User: The target is a DUF2493 domain-containing protein from Pseudomonadota.

Target sequence: MSNQSTVNYQVLVCGGRKFKDKETLFTVLNSIKISKVIHGGAKGADSLAKEWAETHDIPQVGIPADWERYGKSAGPIRNQQMLDIYKPDLVIAFPGGRGTADMIKRAREANIIVLKVEE

Starting nanobody: EVQLLESGGGEVQPGGSLRLSCAASGFTFDGEFMHWYRQAPGKQREWVSTILSELLTDYAESVKGRFTISRDNAKNTLYLQMSSLRAEDTAVYYCARRSRGRFTPDVWGQGTLVTVKP

Predicted structure:
Amino acid sequence: MSNQSTVNYQVLVCGGRKFKDKETLFTVLNSIKISKVIHGGAKGADSLAKEWAETHDIPQVGIPADWERYGKSAGPIRNQQMLDIYKPDLVIAFPGGRGTADMIKRAREANIIVLKVEE
Amino acid sequence: EVQLLESGGGEVQPGGSLRLSCAASGFTFDGEFMHWYRQAPGKQREWVSTILSELLTDYAESVKGRFTISRDNAKNTLYLQMSSLRAEDTAVYYCARRSRGRFTPDVWGQGTLVTVKP
Repeated sequence: MSNQSTVNYQVLVCGGRKFKDKETLFTVLNSIKISKVIHGGAKGADSLAKEWAETHDIPQVGIPADWERYGKSAGPIRNQQMLDIYKPDLVIAFPGGRGTADMIKRAREANIIVLKVEE
Repeated sequence: EVQLLESGGGEVQPGGSLRLSCAASGFTFDGEFMHWYRQAPGKQREWVSTILSELLTDYAESVKGRFTISRDNAKNTLYLQMSSLRAEDTAVYYCARRSRGRFTPDVWGQGTLVTVKP
């Protein structure tokens, strides 16, 4: 029987710059079928998501914030750009701070499902 | 055809527990976003919980810590374990499927009534 309805998701991963729990992140990402990983290019959750994608031969793209050009507004600007340009199927949010909270808020305003991973 | 059929509703005292089930057919259940919604008398339908995988779930604040969403992909069944039930949990509960890229569900069940007596 052909299973043509299996969905490969384009996933935006966010989380704290100090998030280090590789085992949890990999286990979560392994639990679904992913076609592309989008992340902010930062340390922590972003770097682990990149590592996961590279390990599994999954396309990934990092969108770093331009702190030099935009200062304190760089994070929110980059977060909005990720949504507008890539239109992910969902956001997976690992534990994080204000940047992660901003990403969650913007994704929900854009009608994109956010799934939060709690510690 | 795609069908969702809820069961397990009933009457319960405050503080009690119920387990709702949703039998899915007509589509590949594994990998789809599945949801529970509810509609109390005189109110708009509200989101309760979402599951993509056993590790990727979300809950409305009003039910967090009391309700647990789960799924059995081998049986094409979605579950909602409800505990510490309160009068404000009284509603018709619906299971729902959401197509990729949509915020709102595209397939709904017919609902199962949960009544929490005062």

Reply: All structures and binding outcomes here are computed, not measured.

User: Binder L55 touches target T27 and V28, while R100 touches target V7, hydrogen-bonds to N8's backbone and salt-bridges D89. Is binding enhanced by L55→Y with R100→P?

Reply: Yes, predicted binding is enhanced, making this the working design. Y55 adds target S31, P100 rests against target Y9 and D89, and binder R102 gains a backbone hydrogen bond to target N111. These gains may outweigh the lost salt bridge, though neither replacement is isolated.

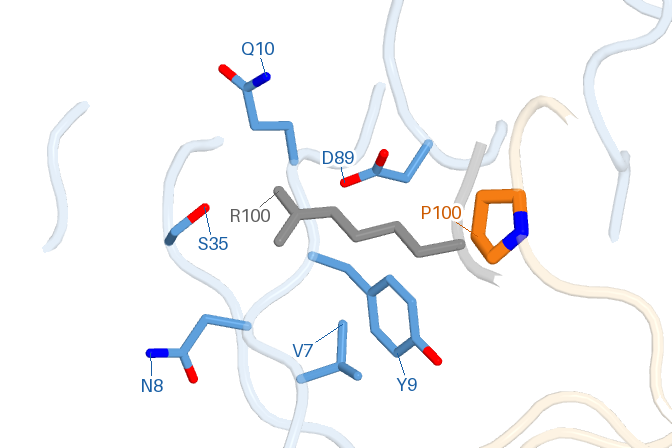
R100→P near target V7, N8, Y9 and D89, with the old side chain gray, the new orange and the target blue. The close-ups each come from a single predicted structure, whose polar contacts are dashed; only those that persist from model to model count as bonds in the text.

User: Binder S53 hydrogen-bonds to target S31, Y55 touches that same helix, and R98 touches target I113. Do S53→T, Y55→L and R98→Y leave binding better or worse?

Reply: Far worse, as modelled. Y98 keeps target I113, but L55 loses target S31 and T53 no longer hydrogen-bonds to it, which may contribute.

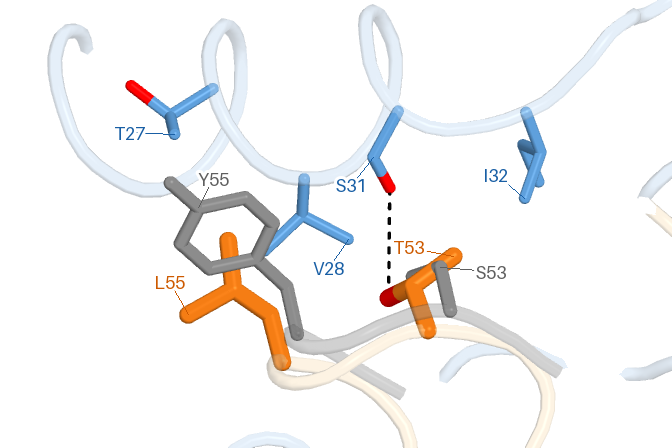
Y55→L and S53→T beside target T27, V28 and S31.

User: Binder F33 and L52 flank target Y9, and Y55 lies against target V28. What's the verdict on F33→G, L52→H and Y55→Q?

Reply: Unfavorable: much weaker predicted binding, with no reliable placement. Stripping hydrophobic cover from target Y9 is a plausible cause.

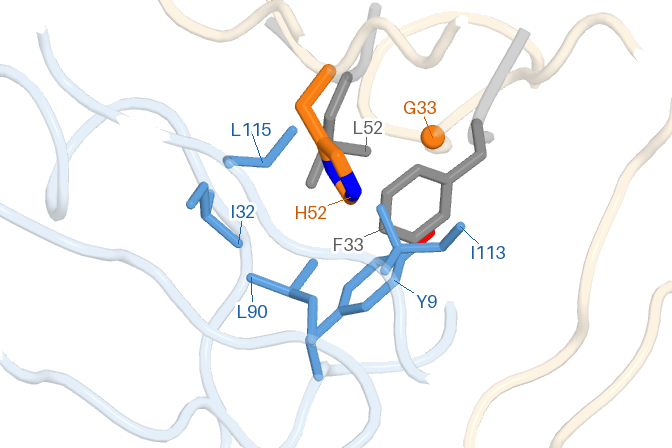
L52→H and F33→G near target Y9, I113 and L115.

User: Binder L56 nestles among target V28, I32, I92 and L115, and R98 meets target I113. How do L56→H and R98→I change affinity?

Reply: They probably lower it greatly, and no convincing complex is predicted. Polar histidine may suit that greasy pocket poorly.

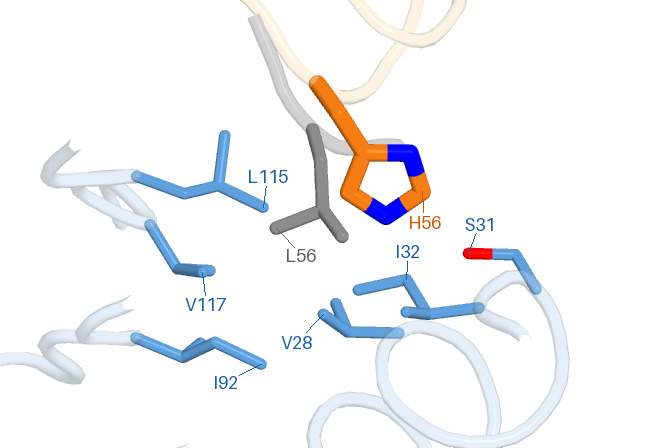
L56→H among target V28, I32, I92 and L115.

User: I only have budget for improvements. Binder G31's backbone bonds to target Y9, H35 grazes target I113, and L56 fills the pocket. Does G31→N with H35→W and L56→W qualify?

Reply: It doesn't; predicted binding falls steeply and the docking is uncertain. Two tryptophans may overcrowd the interface.

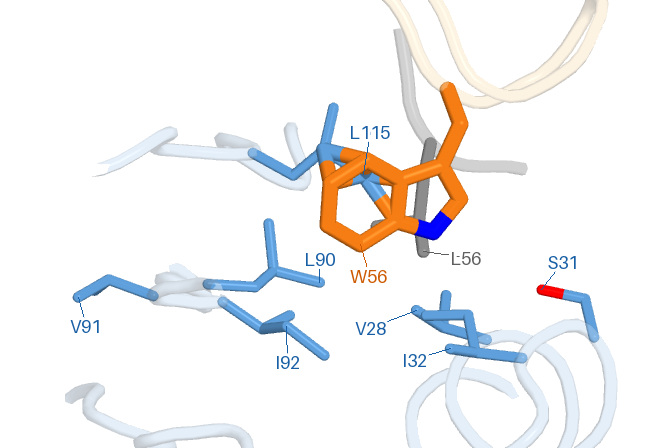
L56→W among target V28, I32, I92 and L115.

User: Binder F33 touches target Y9, L90 and I113, T57 skims target L115 and K116, and R98 meets target I113. Is binding enhanced by F33→I, T57→I and R98→T?

Reply: Yes, enhanced in the prediction, and all three join the working design. I33 drops target L90 but gains a backbone hydrogen bond to target Y9; I57 stays peripheral and T98 keeps target I113. Binder G101's backbone now bonds to target D89, although links to target R108 and N111 disappear. Smaller side chains at 33 and 98 may let the backbone settle closer.

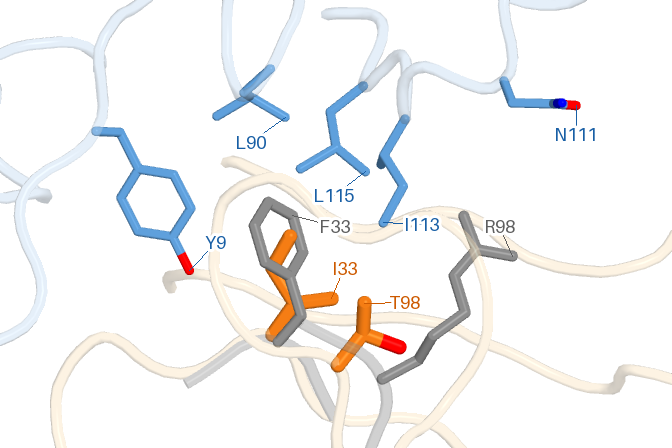
F33→I and R98→T near target Y9, L90 and I113.

User: Binder T50 brushes target L115, while L52 and L56 press on target I32 and L115. Is binding better or worse with T50→V, L52→A and L56→N?

Reply: Much worse by prediction, with no trustworthy arrangement. Removing both leucines probably hollows out the hydrophobic center.

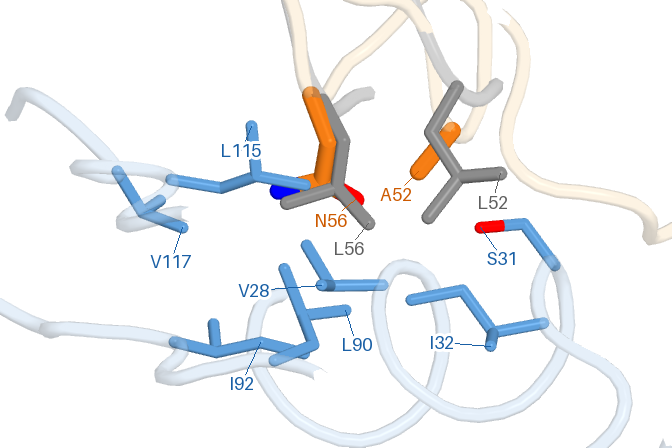
L56→N and L52→A near target I32, I92 and L115.

User: Binder S53 and Y55 contact target S31, and F103 lies against target N111 and I112. What's the verdict on S53→L, Y55→I and F103→Y?

Reply: Unfavorable: far weaker computed binding. Losing serine's hydroxyl could matter, but there is no dependable structure to show it.

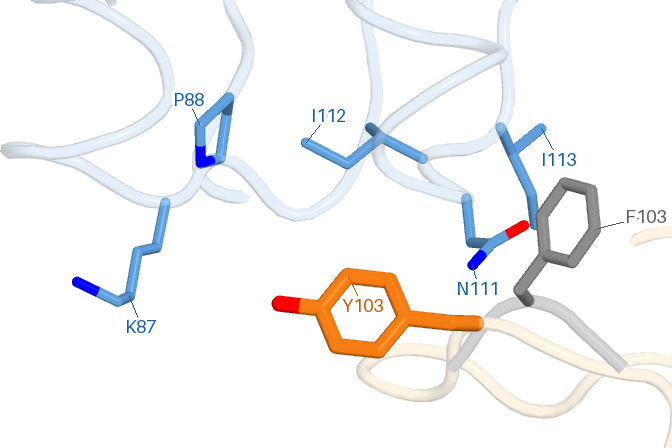
F103→Y near target N111 and I112.

User: Binder I33 touches target Y9 and I113, L56 occupies the pocket, and F103 meets target N111 and I112. How do I33→L, L56→Y and F103→Q change affinity?

Reply: They are expected to lower it sharply, leaving the binding mode unresolved. Tyrosine may be too large for the pocket.

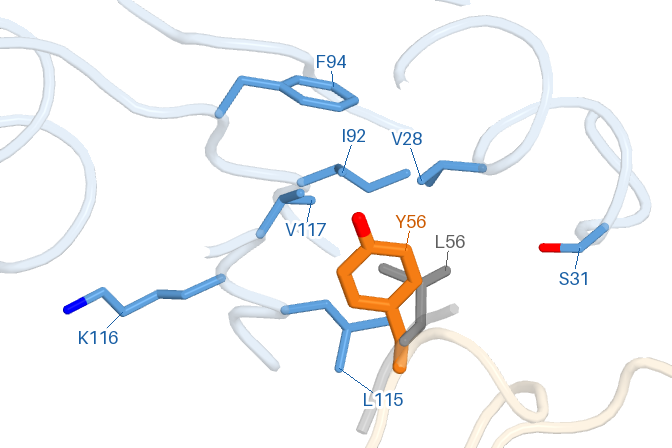
L56→Y near target V28, I92 and L115.

User: Binder E32 touches target V7, and L56 reaches target I92. Does E32→D with L56→I earn a place in my budget?

Reply: It doesn't; predicted binding drops heavily. D32 only grazes target V7 and Y9, and I56 misses target I92. Even these conservative replacements appear to sacrifice useful reach.

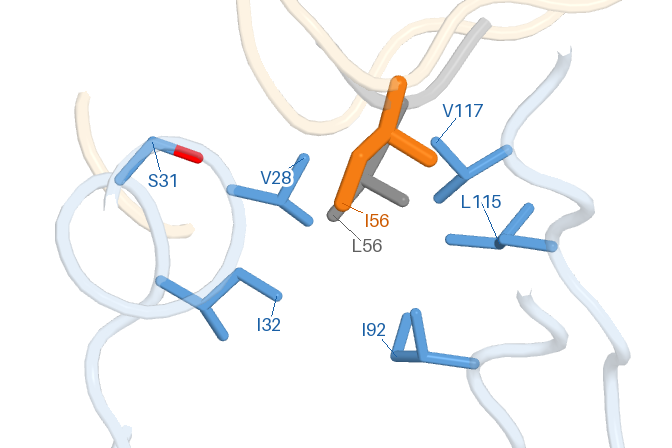
L56→I among target V28, I32, I92 and L115.

User: Binder P100 rests on target V7, Y9 and D89. Is binding enhanced by P100→G?

Reply: No, predicted binding is diminished. G100 merely brushes target V7 and D89, and binder G101 loses its hydrogen bond, though F103 gains one to target N111. Proline's ring probably supplies both contact surface and loop rigidity.

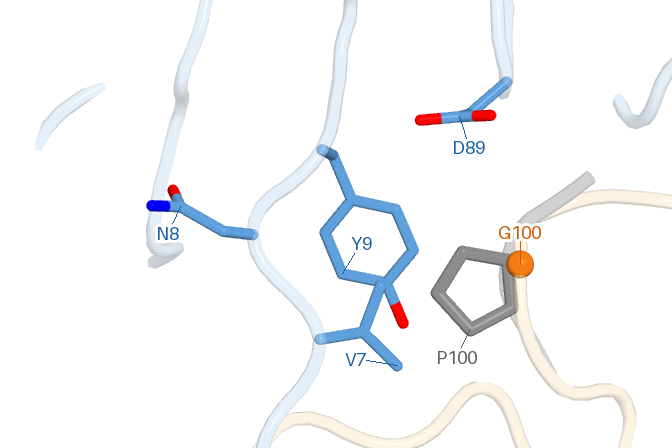
P100→G near target V7, Y9 and D89.

User: Binder T28 and R102 lightly contact target T6 and I113, respectively. Do T28→L and R102→Y leave binding better or worse?

Reply: Neither; modelled binding looks about equal, so the working design stands. L28 meets target S5 and Y102 remains marginal, suggesting that these positions contribute little.

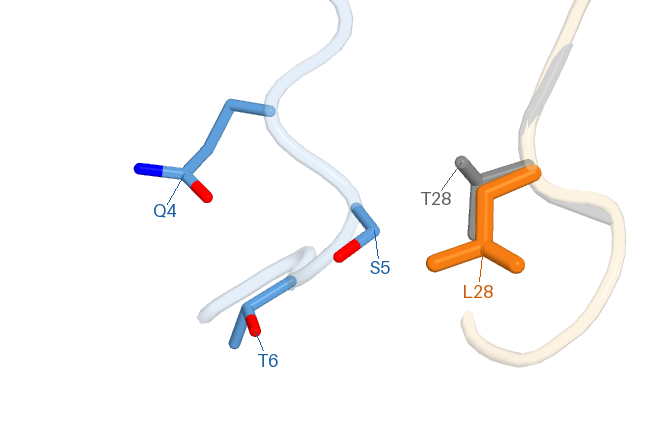
T28→L beside target Q4, S5 and T6.

User: Binder L56 fills the pocket, T98 touches target I113, and P100 meets target V7, Y9 and D89. What's the verdict on L56→I, T98→W and P100→V?

Reply: Unfavorable: much weaker predicted binding, without a credible complex. Altered pocket fit, added bulk and a looser loop could each contribute.

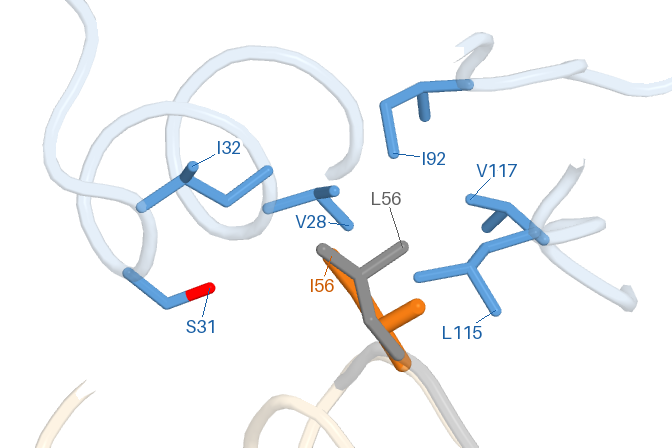
L56→I near target V28, I92 and L115.

User: Binder E32 lies against target V7. How does E32→Y change affinity?

Reply: It raises predicted affinity, and this mutant becomes the working design. Y32 touches the same valine, so no new contact explains the gain. An aromatic ring may suit that nonpolar neighbor better than a carboxylate does.

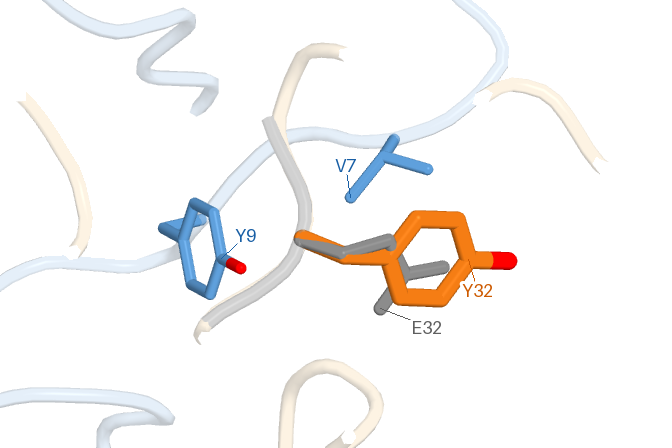
E32→Y beside target V7 and Y9.

User: Binder S53 hydrogen-bonds to target S31. Does S53→L alone qualify for my budget?

Reply: It doesn't; computed binding falls a long way. Leucine touches target S31 but cannot make that bond, and binder G31 and L52 lose target Y9. Binder Y55 bonds to target S31 instead, apparently without compensating.

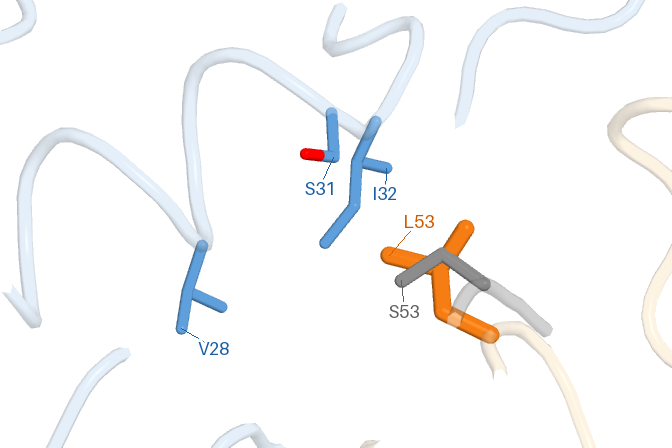
S53→L beside target V28, S31 and I32.

User: Binder Y55 covers target T27, V28 and S31. Is binding enhanced by Y55→Q?

Reply: No, it is predicted to be essentially unaltered, so Y55 stays. Glutamine retains target T27 and V28, which seems sufficient.

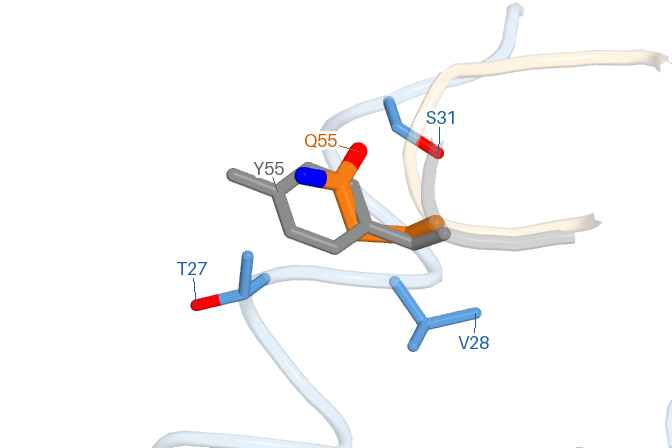
Y55→Q beside target T27, V28 and S31.

User: Binder Y32 touches target V7, F103 touches target N111 and I112, and T104 has no consistent partner. Is binding better or worse with Y32→E, F103→R and T104→L?

Reply: Worse, as computed. E32 and R103 keep those contacts, and L104 adds target N111. Undoing the favorable tyrosine probably contributes.

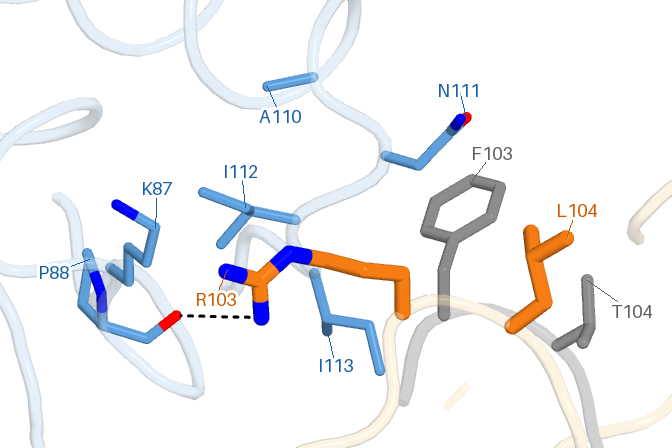
F103→R and T104→L near target N111 and I112.

User: Binder L56 contacts target V28, I32, I92 and L115. What's the verdict on L56→N alone?

Reply: Unfavorable: far weaker predicted binding. N56 hydrogen-bonds to target S31 but loses target V28 and I92. A polar bond apparently cannot repay the lost hydrophobic burial.

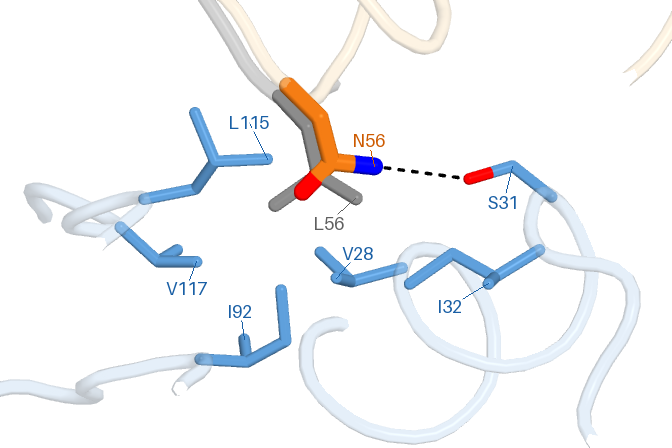
N→ target pocket view of L56→N, with target V28, S31 and I92.

User: Binder L52 touches target Y9, I32 and L115. How does L52→F change affinity?

Reply: It is predicted to lower it greatly. F52 keeps those neighbors and adds target L90, so the contacts don't explain the loss. The rigid ring may strain a snug fit.

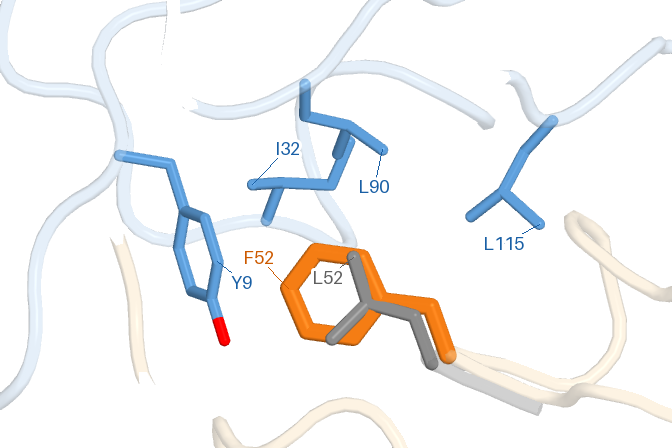
L52→F among target Y9, I32, L90 and L115.

User: Which design comes out best?

Reply: The working design carrying E32→Y, F33→I, L55→Y, T57→I, R98→T and R100→P, which has a confidently modelled interface and far better predicted binding than the start.

Its sequence: EVQLLESGGGEVQPGGSLRLSCAASGFTFDGYIMHWYRQAPGKQREWVSTILSEYLIDYAESVKGRFTISRDNAKNTLYLQMSSLRAEDTAVYYCARTSPGRFTPDVWGQGTLVTVKP

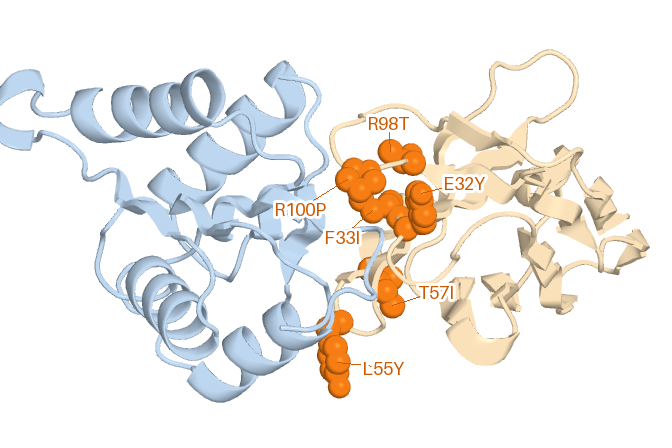
The final complex, with the target pale blue, the binder pale orange and the changed side chains as orange spheres.

User: What does this target want from a binder?

Reply: The predictions favor leucines at binder 52 and 56, against the hydrophobic patch around target I32, I92 and L115, with a small serine at 53 bonding to target S31. Along target V7 to Y9, they favor binder tyrosine 32 and proline 100, plus backbone hydrogen bonds from binder G31 and I33. Binder I33, I57 and T98 are supported only as a group, while position 55 accepts tyrosine or glutamine.

They argue against phenylalanine at 52, leucine at 53, glycine at 100 and asparagine at 56. Every mutant replacing L56 fares far worse, though most carry other changes too. Matching this target's shape and polarity appears to matter more than adding bulk or contacts.